Side-chain replacements in a nanobody against a CRM domain

The target was the CRM domain of mitochondrial CRS2-associated factor 2 from Arabidopsis thaliana.

Target sequence: ETLTEDEVTELIERYRHSDCTRQINLGKGGVTHNMIDDIHNHWKKAEAVRIKCLGVPTLDMDNICFHLEEKSGGKIVYRNINILVLYRGRNYDPKSRPI

Starting nanobody, numbered sequentially along the chain: QVQLVESGGGLVQAGGSLRLSCAASGRTSSINAMGWYRQAPGKQRELVAAISSEGITFYGDFVKGRFTISRGNAKNTVYLQMNSLSVEDTAVYYCAAAGSILLLLAQYPKSPYFYWGQGTQVTVSS

Backbone model:
Amino acid sequence: ETLTEDEVTELIERYRHSDCTRQINLGKGGVTHNMIDDIHNHWKKAEAVRIKCLGVPTLDMDNICFHLEEKSGGKIVYRNINILVLYRGRNYDPKSRPI
Amino acid sequence: QVQLVESGGGLVQAGGSLRLSCAASGRTSSINAMGWYRQAPGKQRELVAAISSEGITFYGDFVKGRFTISRGNAKNTVYLQMNSLSVEDTAVYYCAAAGSILLLLAQYPKSPYFYWGQGTQVTVSS
């Protein structure tokens, strides 16, 4: 079951601001195995996670978003400069991680 | 297949106001969200404001109530009223349109329903 537009927009508003405490930093190593583990740990308790990408403008943000979606199974729902919000999906099951 | 044309940019003194307009043309029936991004020299493109077809709005944090996005009576036009401008607002302002507010805010570059305008320069002098 997918989120409605109103639900997605409320989720984005909750996570996009700098006062969001559910944040992971993405460093020089890019989308690492440890980062994917951290994402799934956050997703155990919340439908989304804020990702702050360190090193913009040297990072390829399109590439980062692609790898985050591919390796986590989640969906980028917000992107602004170095800030991403990554949504896990409503039917998320930690025991059946898609990657 | 959708073209976006911005207008209303220009030179303005600090403390002044400008109103930007963006009109979409072409195959616009699939467009359900529009907005504005800006890019200053040497900086990344950043969200200014977005509005969905249902009227839900988003603003960049730097806006702090100074700008207001609105839709025209025709669904394919958006406006950005910019008040209390400062030199830090100097940038090229780009209209964006997408098939949904989610596509717009994610800047989903591979979607066939995401479009950028050519940009309009806003220059704020002290």

Every structure and outcome here reflects a computed view of the interface, not a laboratory measurement.

The predicted affinity for F58M+I101S was severely compromised relative to the starting design, which served as the baseline. The binder's F58, in CDR2, had rested against target T9 and I12, and I101, in CDR3, against target E5. The mutant could not be placed reliably. Losing nonpolar cover over this target helix may have been the cause, though neither replacement could be blamed individually.

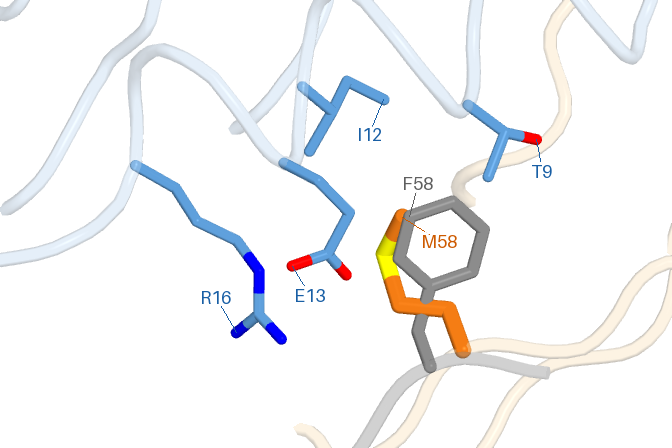
F58M near target T9, I12, E13 and R16, with the old side chain gray, the new one orange and target residues blue. These views use one predicted model apiece and draw its polar contacts as dashes; the text follows the consensus of the predictions, so the two can differ.

I101R+Q107D likely made a far poorer binder than the baseline. Both CDR3 replacements formed salt bridges, R101 with target E5 and D107 with target R79. However, Q107's hydrogen bond to the target R79 backbone disappeared, and framework Q44 came away from target V56, P57 and I81. The new charge pairs apparently could not make up for the disturbed fit.

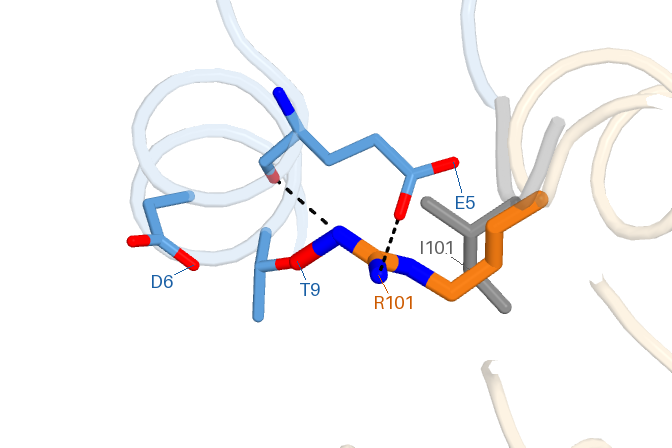
I101R beside target E5, D6 and T9.

For L102V+L105I, predicted affinity fell sharply from the baseline. In CDR3, L102 had touched target V8 and V77, while L105 lay against target I12 and paired its backbone with that of target R79. No dependable binding mode remained. Both replacements kept the hydrophobic character but added branching next to the backbone, which may have upset the loop's fit.

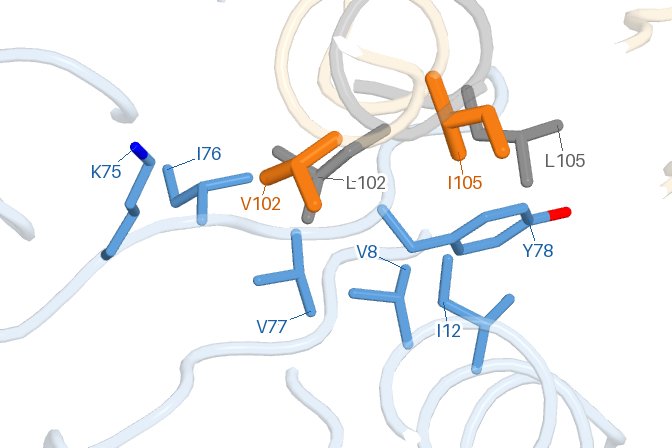
L105I and L102V with target V8, I12 and K75 through Y78.

The F58Y+I101N mutant was expected to bind much more weakly than the baseline. Its position on the target was uncertain, leaving no new contacts to interpret. Both replacements added polarity where the binder had leaned on target E5, T9 and I12, and burying polar groups without suitable partners is generally costly.

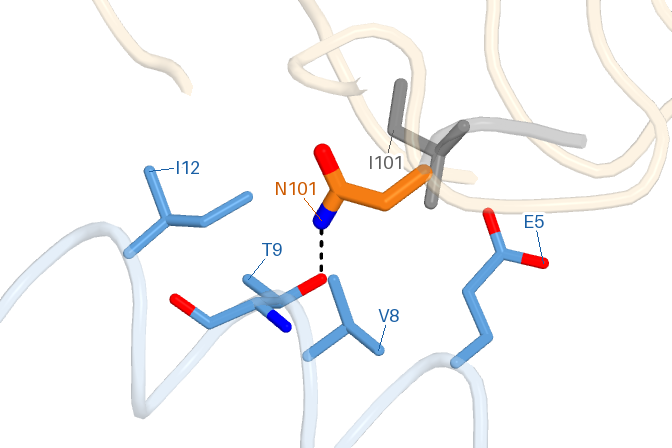
I101N alongside target E5, V8, T9 and I12.

Once A106Y was made, the binder was predicted to grip far more loosely than the baseline. The small CDR3 alanine had nestled against target strand residues I76 and V77, and with tyrosine no convincing complex emerged. This lone replacement suggested that there was little room for a ring here.

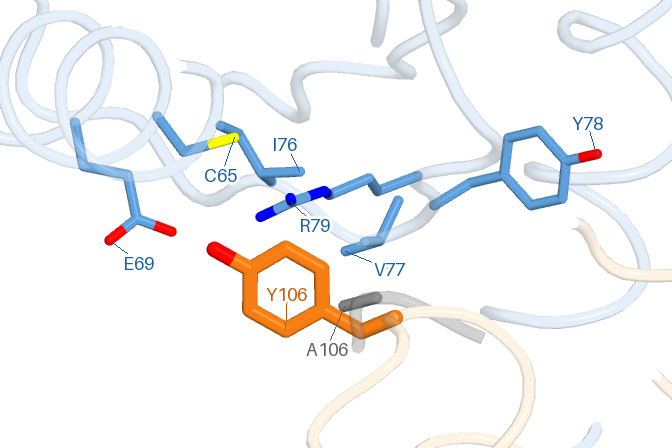
A106Y with target C65, E69 and I76 through R79.

The affinity of E54K+I56K was estimated to be higher, and this mutant became the baseline. In CDR2, E54 had faced the like charges of target E5 and D6, whereas K54 formed a salt bridge with D6. K56 hydrogen-bonded to target T9, which isoleucine had only rested against. Positive charge plausibly suited this acidic end of the helix, although the replacements were not separated here.

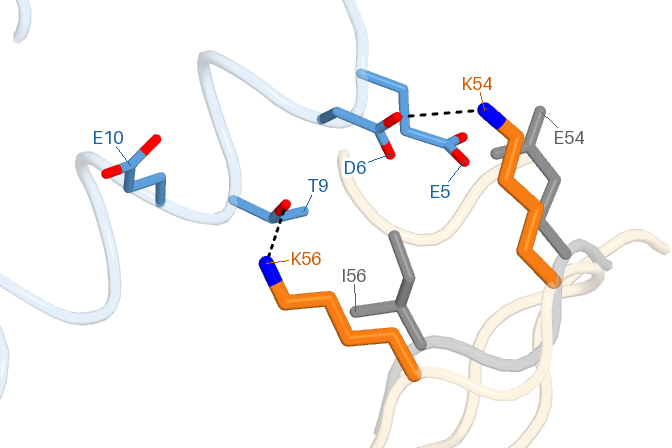
E54K and I56K near target E5, D6, T9 and E10.

Predicted affinity for Y59W+L105Y was compromised, so the baseline stood. Binder W59 kept the backbone hydrogen bond to target R16. Y105 retained its backbone pairing with target R79 and reached target V8 and T9, but no longer touched Y78. The binder also lost the K54 bridge to target D6 and the A106 contact with target V77, so the larger rings may have strained the surrounding fit.

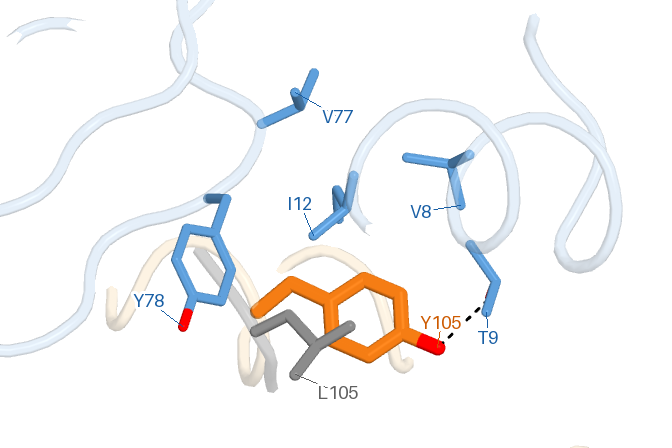
L105Y among target V8, T9, I12, V77 and Y78.

L105E+Y108I was predicted to give a far poorer binder than the baseline. Binder L105 had sat against target I12 and Y78, while Y108, also in CDR3, had hydrogen-bonded to target E69 and the I76 backbone. The mutant had no trustworthy placement. Putting a carboxylate into the leucine's nonpolar site seemed a probable cause, though it was not tested alone.

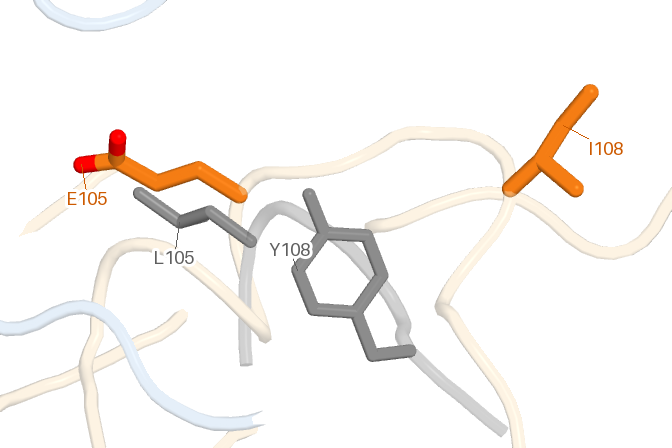
L105E and Y108I, with the old binder laid onto the new pose and no target residue near enough to draw.

With K56L, computed affinity dropped below the baseline. Leucine could not make the lysine's hydrogen bond to target T9 and only grazed target E5, D6 and T9. The neighboring binder K54 also lost its salt bridge to target D6. A long, positively charged side chain appeared to suit this polar patch better than leucine did.

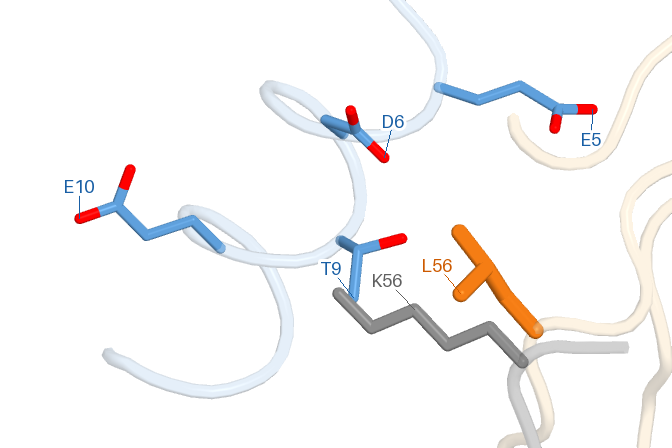
K56L beside target E5, D6, T9 and E10.

The K56M+A106W mutant was expected to show much weaker binding than the baseline. Binder M56 hardly reached target T9, while W106 spread across target I76 through R79. The whole binder shifted, separating framework Q44 and E46 from target I81 and breaking the L47 backbone hydrogen bond to target N80. As with tyrosine, a large ring at 106 seemed incompatible with the original seating, despite its local contacts.

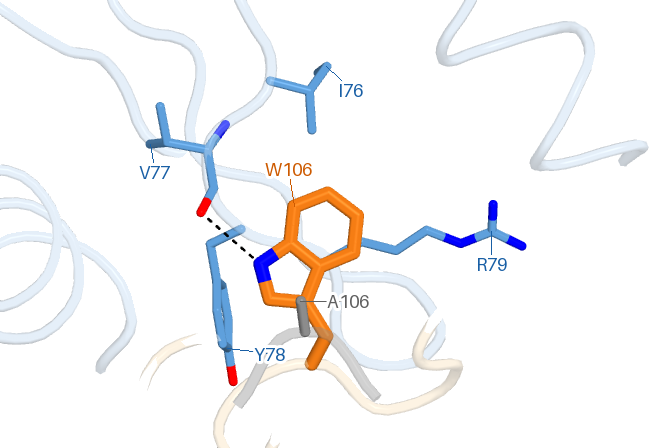
A106W with target I76 through R79, the old binder superimposed on the new pose.

With K56V+G99K+L102R in place, the modelled grip was about as tight as the baseline's, and the replacements were not kept. Binder V56 touched target T9 without a hydrogen bond, and position 99 in CDR3 still made no lasting contact. R102 left target E5 and V8 to lie against V77 and hydrogen-bond to the I76 backbone. That may have offset losses elsewhere, including the binder K54 bridge to target D6.

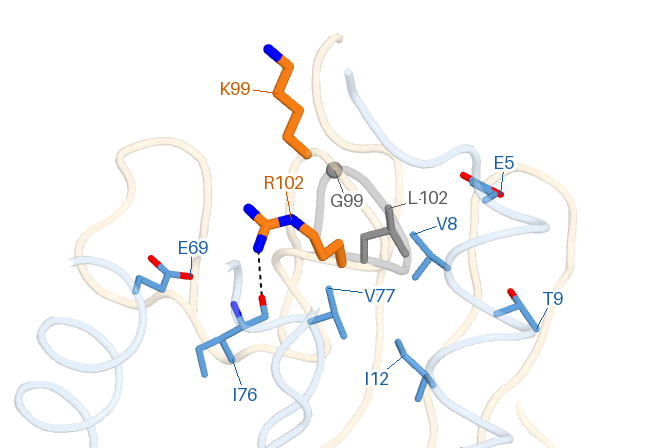
L102R and G99K with target E5, V8, I12, E69, I76 and V77.

The affinity of Y108P was estimated to exceed the baseline's, and it was carried forward. The tyrosine's hydrogen bonds to target E69 and the I76 backbone vanished, and proline made no persistent contact, although framework D61 gained packing against target H17. The contacts did not explain the gain. Proline restricts the backbone and may have favored a useful CDR3 shape.

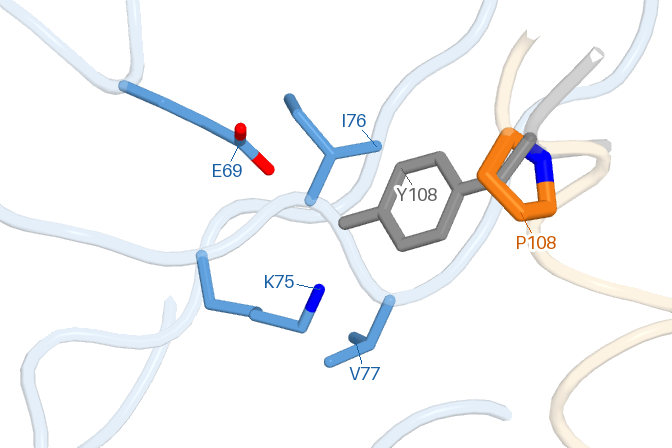
Y108P near target E69, K75, I76 and V77.

Predicted affinity for F58L+L102T+K110R was slightly improved, making it the new baseline. Binder L58 touched target T9 and E13 as phenylalanine had, T102 moved from target E5 and V8 to V77, and position 110 in CDR3 remained without a steady partner. Binder S52 gained a hydrogen bond to target E5 while K56 lost its own to target T9. No single replacement could be credited for the small gain.

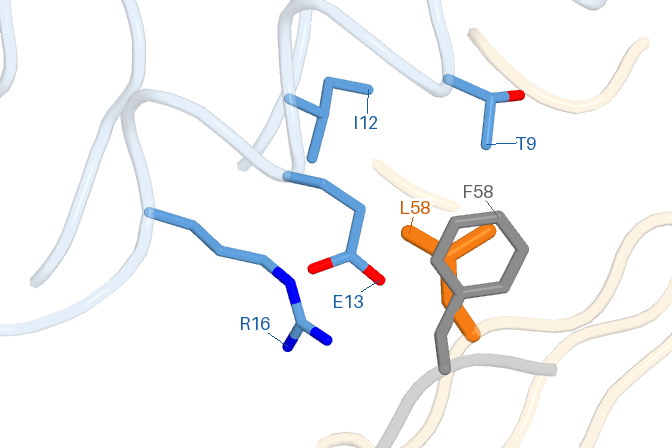
F58L beside target T9, I12, E13 and R16.

S53R+A106E was predicted to make a poorer binder than the baseline. R53 in CDR2 only brushed target E5, like the serine before it. E106 gave up the alanine's fit against target I76 and V77 for a salt bridge with target K75, but also came close to target E69. Lost packing and charge repulsion probably outweighed the bridge.

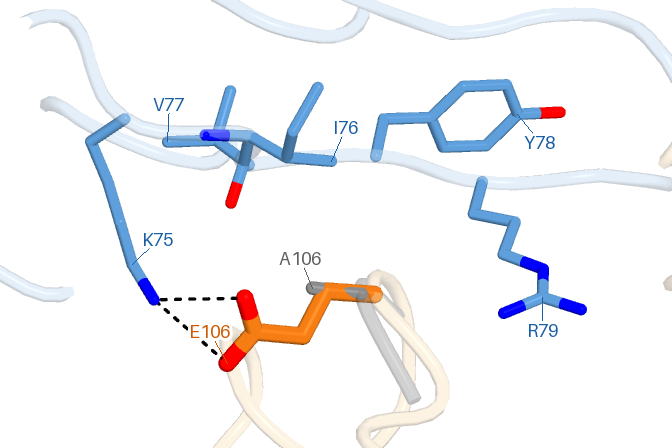
A106E along target K75 through R79.

For S100D+I101W, computed affinity rose slightly, and both replacements joined the baseline. Position 100 in CDR3 had no stable contact before or after. W101 kept the packing against target E5 and added a hydrogen bond to target T9, while binder K56 gained a salt bridge with target D6. Tryptophan offers both a broad surface and a hydrogen-bond donor, which may have suited the helix, though an indirect effect of D100 remained possible.

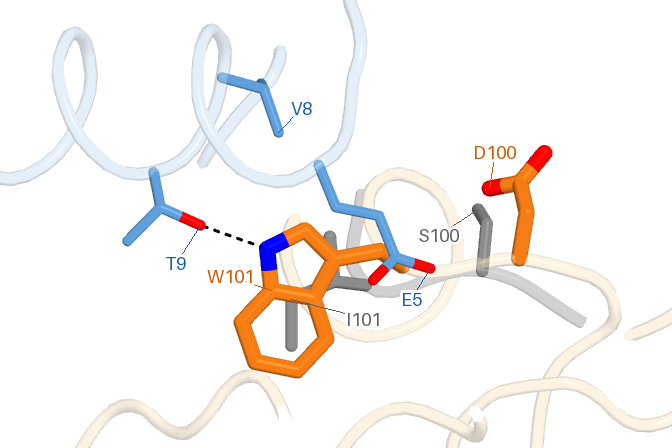
I101W and S100D with target E5, V8 and T9.

The K54E+T102L mutant was expected to bind on par with the baseline, which was retained. Both replacements restored starting residues. Binder E54 again met the like charge of target E5, and L102 touched target V8 and K75 in place of V77. Either the effects cancelled, or the charge at 54 mattered little with K56 present.

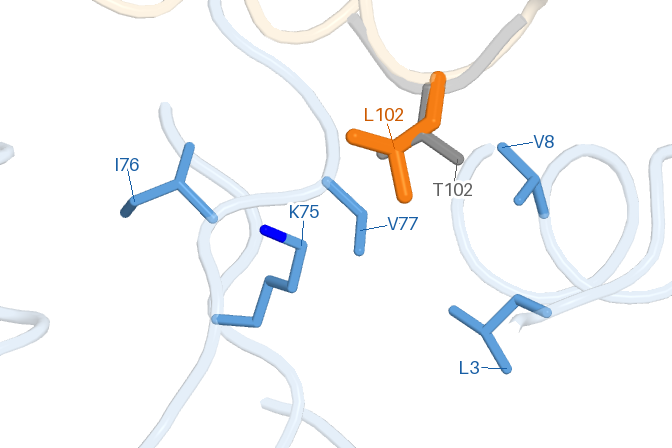
T102L among target L3, V8, K75, I76 and V77.

After S52R+A106T, the binder was predicted to hold on about as tightly as the baseline, so neither replacement was kept. In CDR2, R52 exchanged the serine's hydrogen bond to target E5 for salt bridges with E5 and D6, but binder K56 lost its bridge to D6, suggesting that one cation simply took over from another. T106 kept contact with target I76 and V77 and reached Y78, so a modest increase in size seemed tolerable.

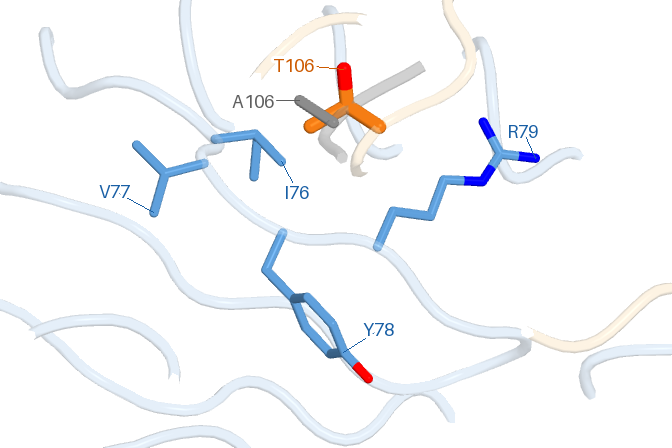
A106T alongside target I76 through R79.

The affinity of T102V was estimated to be close to that of the baseline, which stayed unchanged. Valine kept the contact with target V77 and added target V8, while binder D61 lost its salt bridge to target R16 and L105 its contact with target I12. Swapping hydroxyl for methyl at this position apparently made little net difference.

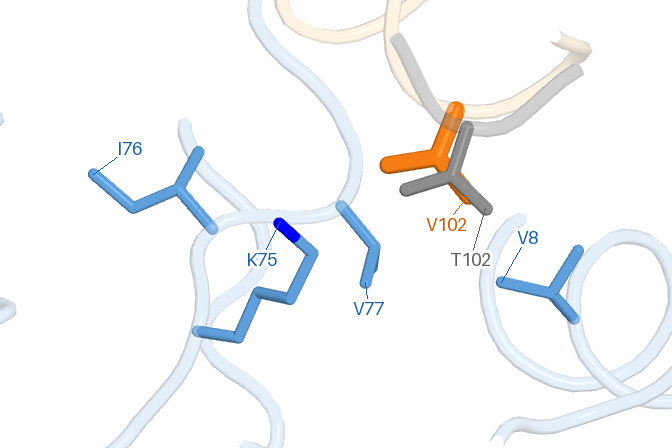
T102V near target V8, K75, I76 and V77.

The best design overall carried E54K+I56K+F58L+S100D+I101W+L102T+Y108P+K110R. It was predicted to bind far better than the start, with a confidently modelled interface.

Final sequence: QVQLVESGGGLVQAGGSLRLSCAASGRTSSINAMGWYRQAPGKQRELVAAISSKGKTLYGDFVKGRFTISRGNAKNTVYLQMNSLSVEDTAVYYCAAAGDWTLLLAQPPRSPYFYWGQGTQVTVSS

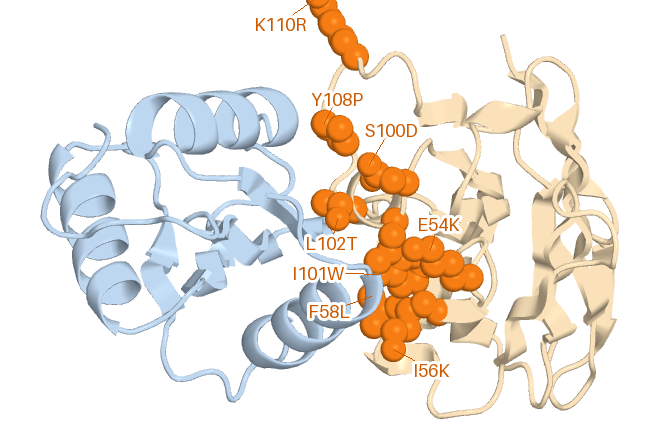
The whole final complex, with the target pale blue, the binder pale orange and side chains that differ from the start as orange spheres.

Taken together, the predictions favored a binder that covered the target's E5 to R16 helix and ran CDR3 along its I76 to R79 strand. At the strand, that meant leucine at binder 105, against target I12 and backbone-paired with R79, a small residue such as alanine or threonine at 106, and Q107 bonded to the target R79 backbone. Binder 102 accepted varied side chains, and proline was preferred to tyrosine at 108. Along the helix, the favored designs had positive charge in CDR2 near target E5 and D6, with lysine preferred to leucine at 56, a hydrophobic residue at 58, and isoleucine or tryptophan at 101. The framework contributed too, with Q44, E46 and L47 around target N80 and I81, and D61 at target R16 and H17.

The predictions disfavored aromatic rings at binder 106. Mutants with glutamate at 106, aspartate at 107, serine, asparagine or arginine at 101, or any tested replacement of L105 also fared poorly, though each carried another change. New salt bridges did not reliably help when existing packing was lost along the way.